# Substitutions in an antibody Fv against a glutamate synthase central-N domain-containing protein

The target was a glutamate synthase central-N domain-containing protein from Rhabditida, and the sequence used may represent a single domain. The site combined a helical surface with neighbouring strand and loop residues.

Target sequence: MMLSYLQVLKRTTYKGWRTKVIDIVYPTQHDSKGLVPALDRICSEACAAALDGYQVIVLSDRRVCRQLVAISPLLALGAVHQCLLKQQLRMKVAFSMIIYG

Starting Fv: VH: DVQLQESGPSLVKPSQTLSLTCSVTGDSISNDAWSWIRKFPGNRLEYMGYVLSKRYPSYNPSLKSRISITRDTSKNQYYLDLNSVTTEDTATYYCANRRGSYWGQGTLVTVSA VL: DIVLTQSPATLSVTPGNSVSLSCRASQSIGDELHWYQQKSHESPRLLIKYTSELLSGIPSRFSGSGSGTDFTLSINSVETEDFGMYFCQQRHTSPYTFGGGTKLEIK

The predicted pose of the binder on its target:
């Protein structure tokens, strides 16, 4: 799964592919109550990217800091996959991948 | 051509719910994501939120507890409900698709006792 | 929230002259910066998407440039119909936000 991610994110416009980077972090102060709203945001952003013609979705935890905690990358990837399927948008996205910061 | 038209009251009392309708012609609302945007006196624009489907609205956190954006595919309409309004909610309200390529004419809503 | 700071707040210009309007983002937004024009008593009109892509029907005297945090809308040889408000918008991260606007007015 992680080995399927390609380093195309930096060169997507070169091949005609566009990459959307979605941060998989949420405010630390939200504790466990922040997880579901963050997953909903990530799914909404992924669906919007599919509608905007982005072929690659990258889930990134690079902005992790004292004020921002990361969602499990595998959980975020699973949630995005399921929401794209439910919205019938999965076929518009060539693939999704995770990069670690 | 895609056209959007806002409708609803122009005057709402404080503490009530502001309810607006956007009627879309020229395309099915199932083919896009749809938003509400408001312009305050003084030319400040605020993106209130959008709805993709029943399950995935995206709301501005400043409005999260008060806002609801819903849609009715059979009528080709989508809606804004803003609860517990105050005079600070006085603005011109626009419907638009999420990407901002189509806009309604806007409707001024005044919140006043 | 990502703050977009537009400058100047007001720009007075004689028709025929060229101008540039600035939009700065509080954090990197890649190329996901869009420009709108709003004339008095009209709805906003999308001019440029993704920093530099002109929408169909927008005169070629409009152009956009920038990346990351620093973006510019340029108007070559301003015409009388160009006067009004100009707003930048980011659609990189929810919530989407607008800049405070630049008023382009006749000198």
């Amino acid at each position: 799964m992680m080995l399927s991610y390609l380093q195309v994110l930096k060169r997507t416009t070169y091949k005609g592919w566009r990459t959307k980077v979605i941060d998989i972090v949420y405010p630390t102060q939200h504790d466990s109550k922040g997880l579901v709203p963050a997953l909903d945001r990530i799914c909404s952003e992924a669906c919007a990217a599919a509608l905007d013609g982005y072929q690659v979705i990258v889930l990134s935890d690079r902005r992790v800091c004292r004020q921002l905690v990361a969602i499990s990358p595998l959980l975020a990837l699973g949630a995005v996959h399921q929401c794209l399927l439910k919205q019938q948008l999965r076929m518009k996205v060539a693939f999704s991948m995770i990069i670690y910061g | 051509d895609v056209q959007l038209q806002e409708s609803g009251p122009s005057l709402v009392k404080p503490s009530q719910t502001l309810s607006l309708t956007c009627s879309v012609t020229g395309d099915s609302i199932s083919n896009d994501a749809w938003s509400w945007i408001r312009k305050f006196p003084g030319n400040r624009l605020e993106y209130m939120g959008y709805v993709l489907s029943k399950r995935y609205p995206s709301y501005n956190p400043s409005l999260k507890s008060r806002i609801s954006i819903t849609r009715d595919t059979s009528k080709n309409q989508y809606y804004l409900d803003l609860n517990s309004v105050t005079t600070e909610d006085t603005a011109t309200y626009y419907c638009a698709n999420r990407r901002g390529s189509y806009w309604g004419q806007g409707t001024l809503v005044t919140v006043s006792a | 929230d990502i703050v977009l700071t537009q400058s100047p707040a007001t720009l007075s210009v004689t028709p025929g002259n060229s101008v540039s309007l600035s939009c700065r983002a509080s954090q990197s937004i890649g190329d996901e910066l869009h420009w709108y024009q709003q004339k008095s008593h009209e709805s906003p009109r999308l001019l440029i998407k993704y920093t530099s892509e002109l929408l169909s029907g927008i005169p070629s005297r409009f152009s956009g440039s920038g990346s990351g945090t620093d973006f510019t809308l340029s108007i070559n040889s301003v015409e009388t119909e160009d006067f009004g408000m100009y707003f930048c918008q980011q659609r990189h991260t929810s919530p989407y936000t607008f800049g405070g606007g630049t008023k382009l007015e006749i000198k």

All structures, and all gains or losses in binding, were computed rather than measured. Residues were numbered sequentially along each chain, not by an antibody scheme.

In the starting model, heavy-chain CDR-H2 met target Ser44, Cys47, Cys83 and Gln87, while CDR-H3 met target Ala48 and Asp52, all in helices. The light chain reached the target's strand residues Arg18 and Lys20, loop residue Tyr54 and helical Glu45. Each variant was made from the incumbent, the best design up to that point, and compared with it.

## Heavy-chain p.Ser58Arg + p.Arg98His

Heavy-chain Ser58, in CDR-H2, had only grazed target Ser44, while Arg98, in CDR-H3, had rested against target Ala48 and formed a salt bridge with Asp52. The binder with both substitutions was predicted to bind more avidly than the starting design and became the incumbent.

Arg58 lay against target Arg41 and Ser44, and His98 hydrogen-bonded to target Asp52. Elsewhere in the heavy chain, Tyr50 reached target Ala48, Arg55 paired with target Asp40, and Tyr56 exchanged contact with target Gln87 for a backbone hydrogen bond to Ser44. Heavy-chain Arg99 lost its salt bridge to target Asp52, and light-chain Ser94 its backbone hydrogen bond to target Glu45. Broader coverage of the helix may have outweighed these losses, but neither substitution could be credited alone.

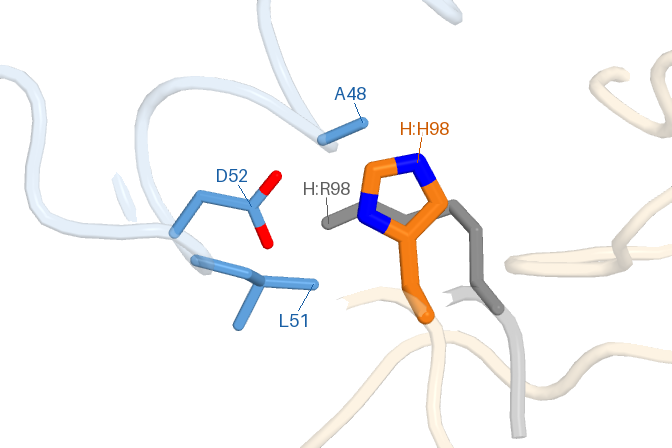
Heavy-chain p.Arg98His beside target Ala48, Leu51 and Asp52, with the old side chain gray, the new one orange and target residues blue. In every panel, a dashed line is a polar contact in that particular model; the text counts only contacts that most of the models share.

## Heavy-chain p.Tyr50Arg

Heavy-chain Tyr50, in CDR-H2, had hydrogen-bonded to target Ser44 and covered Ala48. The substitution weakened predicted binding and was dropped. Arginine kept the hydrogen bond but lost the Ala48 contact, suggesting that an aromatic ring suited this small nonpolar patch better than a flexible, charged chain.

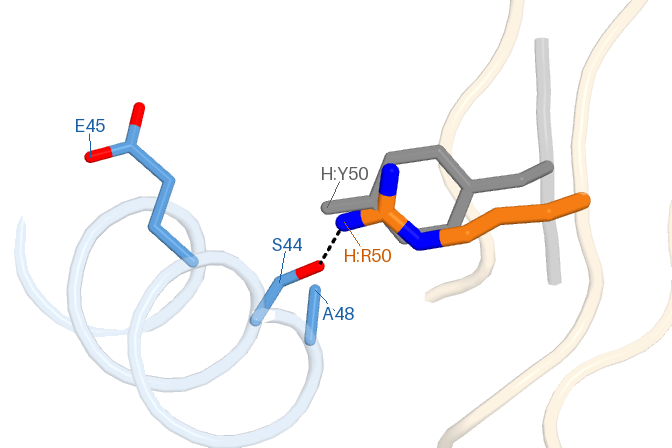
Heavy-chain p.Tyr50Arg with target Ser44, Glu45 and Ala48.

## Heavy-chain p.Asp32Glu + light-chain p.Glu53Met

Heavy-chain Asp32, in CDR-H1, had made marginal contact with target Leu51, and light-chain Glu53, in CDR-L2, had formed a salt bridge with target Arg18. In the model, this variant performed worse than the incumbent and was set aside.

Glu32 remained at the fringe of target Leu51, and Met53 merely brushed target Arg18, although heavy-chain His98 gained contact with target Ala48. Loss of the charge pair was a plausible cause, but the substitutions were not tested separately.

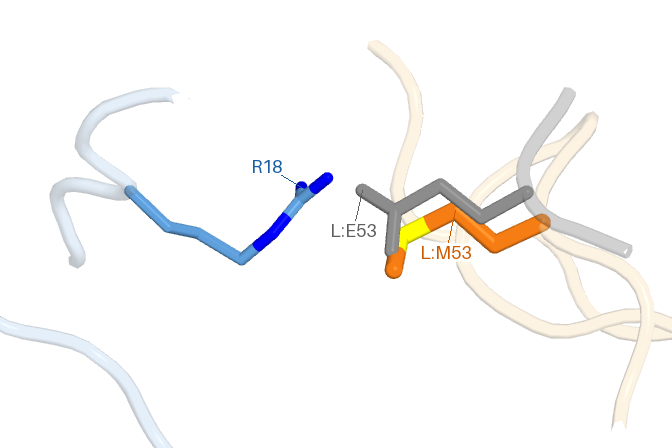
Light-chain p.Glu53Met with target Arg18.

## Heavy-chain p.Ala33Ile + p.Arg58His

Heavy-chain Ala33, in CDR-H1, had scarcely reached target Leu51, whereas Arg58 had lain along target Arg41 and Ser44. Computed binding by this variant trailed that of the incumbent, which was retained.

Ile33 fitted against target Ala48 and Leu51, and His58 traded the arginine's contacts for a hydrogen bond to target Glu45. Heavy-chain Arg99 left the backbone of target Leu51 and regained its salt bridge with target Asp52. Shortening residue 58 may have cost more than these contacts supplied, though the bulkier Ile33 could also have been responsible.

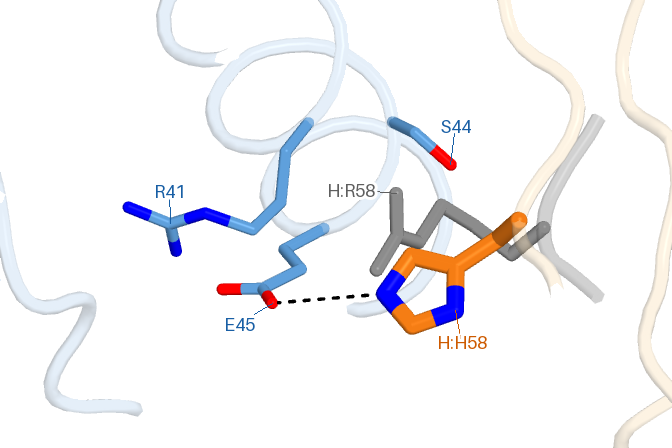
Heavy-chain p.Arg58His with target Arg41, Ser44 and Glu45.

## Heavy-chain p.Asp32Phe

Phenylalanine replaced heavy-chain Asp32, which had sat at the edge of target Leu51. This binder was expected to bind less avidly than the incumbent and was not kept.

The ring made no firmer contact with Leu51. Heavy-chain Tyr56 and Arg99 gained contacts with target Gln87 and Asp52, respectively, while heavy-chain Arg55 lost its salt bridge to target Asp40. The large hydrophobic group apparently found little target surface to bury itself against.

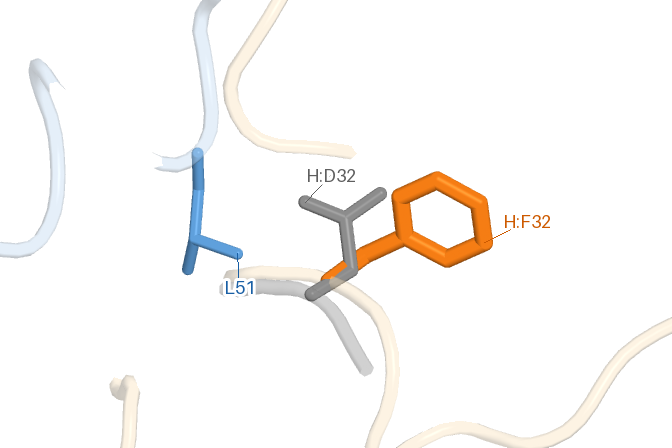
Heavy-chain p.Asp32Phe with target Leu51.

## Light-chain p.Arg91Gln

Light-chain Arg91, in CDR-L3, had hydrogen-bonded through its backbone to target Lys20. The substitution had essentially no effect on predicted binding, and the incumbent kept its arginine. Gln91 made the same bond, and heavy-chain His98 and Arg99 settled against target Asp52. The exchange was probably tolerated because the bond came from the main chain.

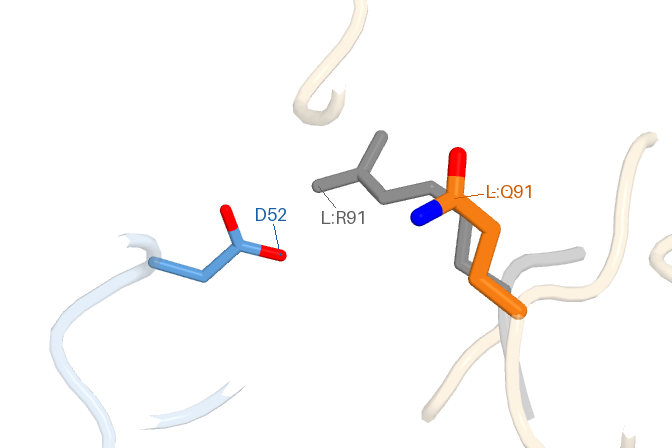
Light-chain p.Arg91Gln with target Asp52.

## Heavy-chain p.Lys54Glu + light-chain p.His92Asp

Heavy-chain Lys54, in CDR-H2, had no consistent partner on the target, while light-chain His92, in CDR-L3, had made a backbone hydrogen bond to target Lys20. The variant was predicted to perform worse than the incumbent and was discarded.

Glu54 likewise found no partner, and Asp92 lost the bond, making only glancing contact with target Lys20 despite their opposite charges. The lost bond may have mattered, but an effect of the charge reversal at heavy-chain position 54 could not be excluded.

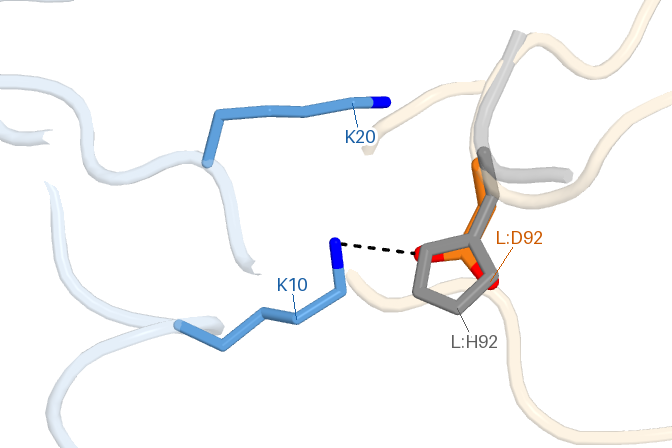
Light-chain p.His92Asp with target Lys10 and Lys20.

## Light-chain p.Tyr50Val

Light-chain Tyr50, in CDR-L2, had pressed against target Arg18 and Tyr54 and hydrogen-bonded to the latter. Modelled binding by the valine variant fell far behind that of the incumbent, so tyrosine stayed.

Valine still touched Arg18 but lost both interactions with Tyr54. A short, branched side chain presumably could replace neither the reach of the ring nor its hydroxyl group.

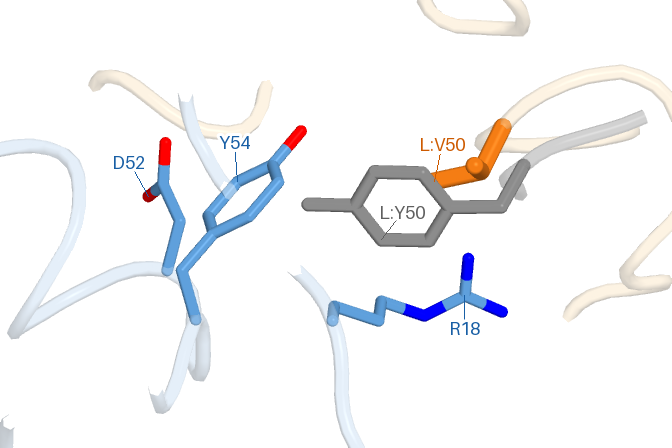
Light-chain p.Tyr50Val with target Arg18, Asp52 and Tyr54.

## Heavy-chain p.Leu52Ile

Heavy-chain Leu52, in CDR-H2, had contacted target Cys47 and Gln87. The binder with isoleucine was predicted to bind more avidly than the incumbent and replaced it.

Ile52 kept target Cys47, released Gln87 and picked up Ala48 and Leu51. Isoleucine is the same size as leucine but branches closer to the backbone, a shape that seemed to fit this nonpolar face of the helix better.

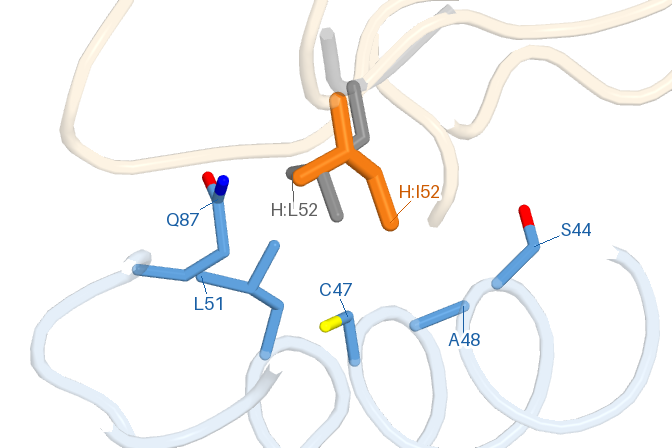
Heavy-chain p.Leu52Ile with target Ser44, Cys47, Ala48, Leu51 and Gln87.

## Light-chain p.Ser94Arg

In the incumbent, light-chain Ser94 of CDR-L3 had only skimmed target Glu45. Arginine weakened computed binding and was not carried forward. It nevertheless lay against Glu45 and formed a salt bridge with it, so the contacts did not explain the result.

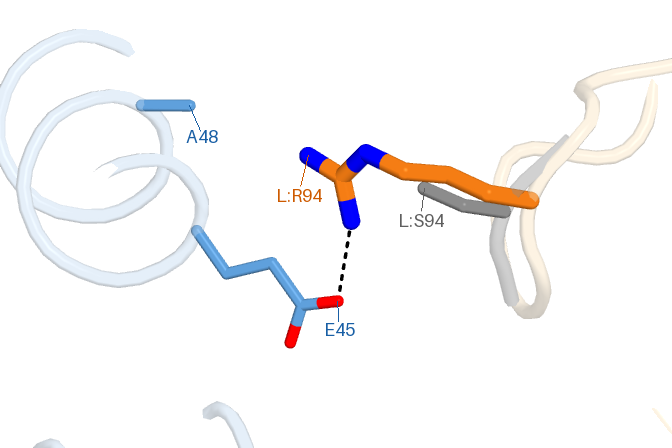
Light-chain p.Ser94Arg with target Glu45 and Ala48.

## Heavy-chain p.Asp32Phe + light-chain p.Tyr50Ser

Heavy-chain Asp32 now sat near target Asp52, another negative charge, and light-chain Tyr50 still engaged target Arg18 and Tyr54. The double variant performed far worse than the incumbent in the model and was rejected.

The binder shifted on the target, leaving Phe32 in faint contact with target Leu51 and Ser50 hardly reaching target Arg18 and Tyr54. In the heavy chain, Tyr50 lost target Ser44 and Ala48, Tyr56 lost target Cys43, and Arg58 gained a salt bridge to target Asp40. Both substitutions may have contributed, since Phe32 and removal of the light-chain ring had each been unfavorable alone.

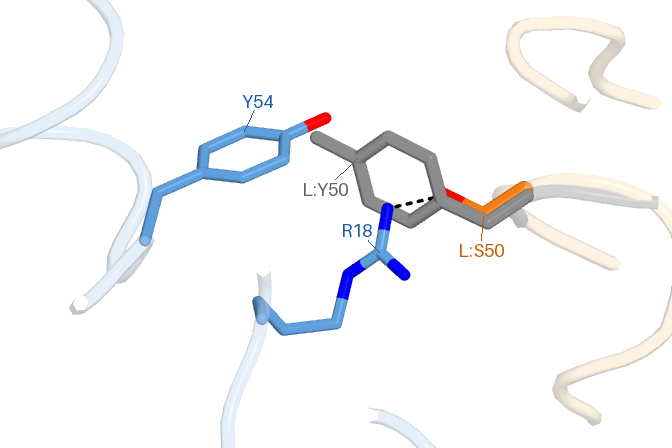
Light-chain p.Tyr50Ser with target Arg18 and Tyr54, the previous binder superimposed on the new pose.

## Heavy-chain p.Arg58Asp

This substitution reversed the charge of heavy-chain Arg58, which had rested on target Arg41 and Ser44. Predicted binding trailed that of the incumbent by a wide margin, and arginine was retained.

Asp58 lost those contacts and lay near the similarly acidic target Glu45, while the hydrogen bond from heavy-chain Tyr50 moved to the backbone of target Ser44. Lost reach, also seen with histidine, was probably compounded here by repulsion.

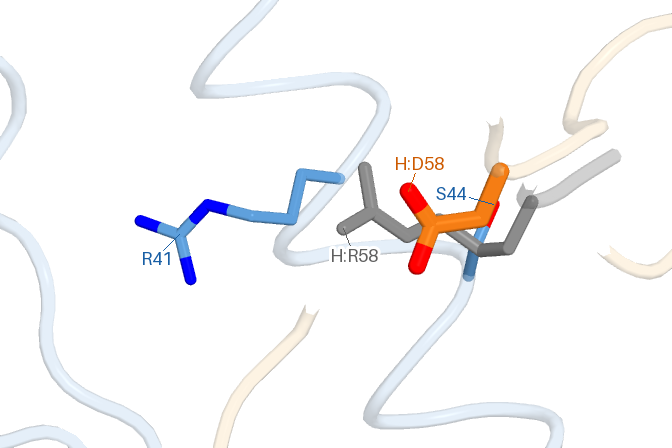
Heavy-chain p.Arg58Asp with target Arg41 and Ser44.

## Heavy-chain p.Pro57His

Heavy-chain Pro57, in CDR-H2, had made no lasting contact with the target. The binder with histidine was expected to bind more avidly than the incumbent and took its place.

The His57 backbone hydrogen-bonded to target Ser44, while heavy-chain Tyr50 and Tyr56 gave up their bonds to that serine. Proline restricts the main chain and lacks an amide hydrogen, so the gain may have owed more to its removal than to the histidine ring.

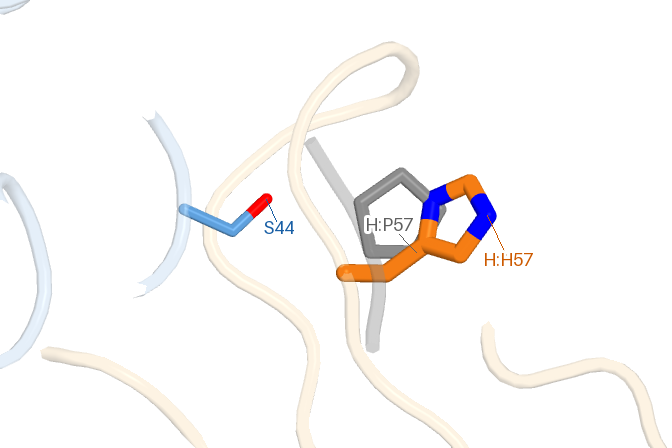
Heavy-chain p.Pro57His with target Ser44.

## Heavy-chain p.Tyr50Val

Heavy-chain Tyr50 still covered target Ala48, although it no longer bonded to Ser44. Valine greatly weakened predicted binding, and the incumbent stood.

Val50 had no stable hold on the target. Heavy-chain Ile52 lost target Leu51, Arg58 moved from target Arg41 to Glu45, and Asp32 was no longer close to target Asp52. Together with the arginine variant, this suggested that the ring itself mattered, both for covering Ala48 and perhaps for supporting its CDR-H2 neighbours.

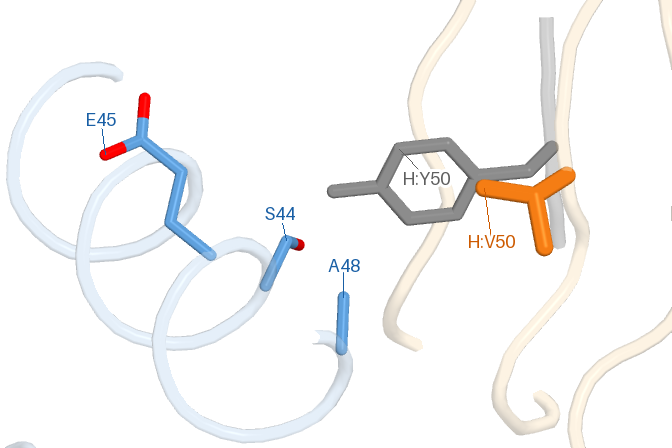
Heavy-chain p.Tyr50Val with target Ser44, Glu45 and Ala48.

## Light-chain p.Asp31Gln

Light-chain Asp31, in CDR-L1, had formed a salt bridge with target Arg18. The variant was predicted to perform on par with the incumbent and was not adopted. Gln31 lost the bridge and only brushed target Thr13. The bridge may have been dispensable because light-chain Glu53 also paired with target Arg18.

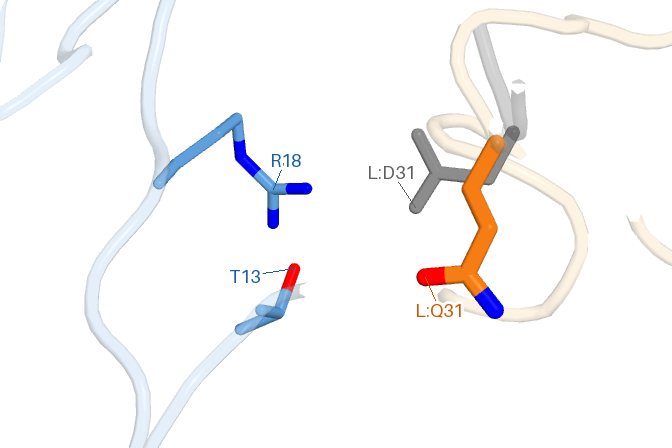
Light-chain p.Asp31Gln with target Thr13 and Arg18.

## Final design: heavy-chain p.Leu52Ile + p.Pro57His + p.Ser58Arg + p.Arg98His

The best design overall combined these heavy-chain substitutions with the original light chain. It was predicted to bind far better than the starting Fv, and its interface was modelled with confidence.

Final Fv: VH: DVQLQESGPSLVKPSQTLSLTCSVTGDSISNDAWSWIRKFPGNRLEYMGYVISKRYHRYNPSLKSRISITRDTSKNQYYLDLNSVTTEDTATYYCANHRGSYWGQGTLVTVSA VL: DIVLTQSPATLSVTPGNSVSLSCRASQSIGDELHWYQQKSHESPRLLIKYTSELLSGIPSRFSGSGSGTDFTLSINSVETEDFGMYFCQQRHTSPYTFGGGTKLEIK

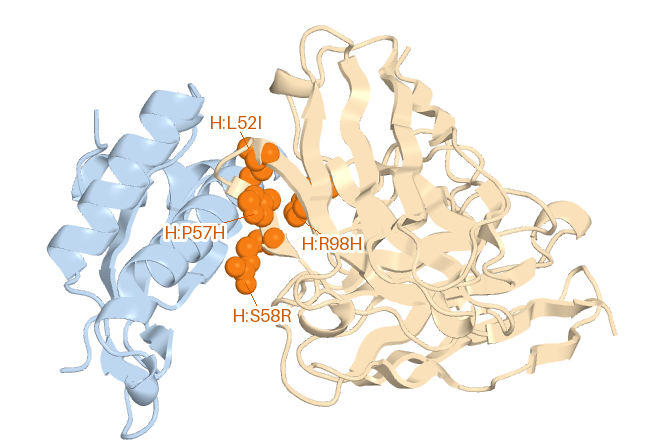
The whole final complex, with the target pale blue, the binder pale orange and side chains that differ from the start as orange spheres.

## What the predictions favored

On the target's helical surface, the predictions favored a closely fitted heavy-chain CDR-H2. This meant an aromatic ring at position 50 over target Ala48, isoleucine at 52 against target Cys47, Ala48 and Leu51, and a backbone at 57 able to bond to target Ser44. A long arginine at heavy-chain 58 and histidine at 98, facing target Asp52, were favored as a pair. In the light chain, tyrosine at 50 was strongly preferred for engaging target Arg18 and Tyr54, and it was flanked by Glu53 and Glu32, which paired with target Arg18 and Lys20, respectively.

The predictions weighed most heavily against small side chains at position 50 of either chain and against aspartate at heavy-chain 58, near target Glu45. They also disfavored phenylalanine at heavy-chain 32 and arginine at heavy-chain 50 or light-chain 94, whereas glutamine was tolerated at light-chain 31 or 91. Overall, they favored preserving the aromatic contacts and refining the fit to the helix over simply adding charge pairs.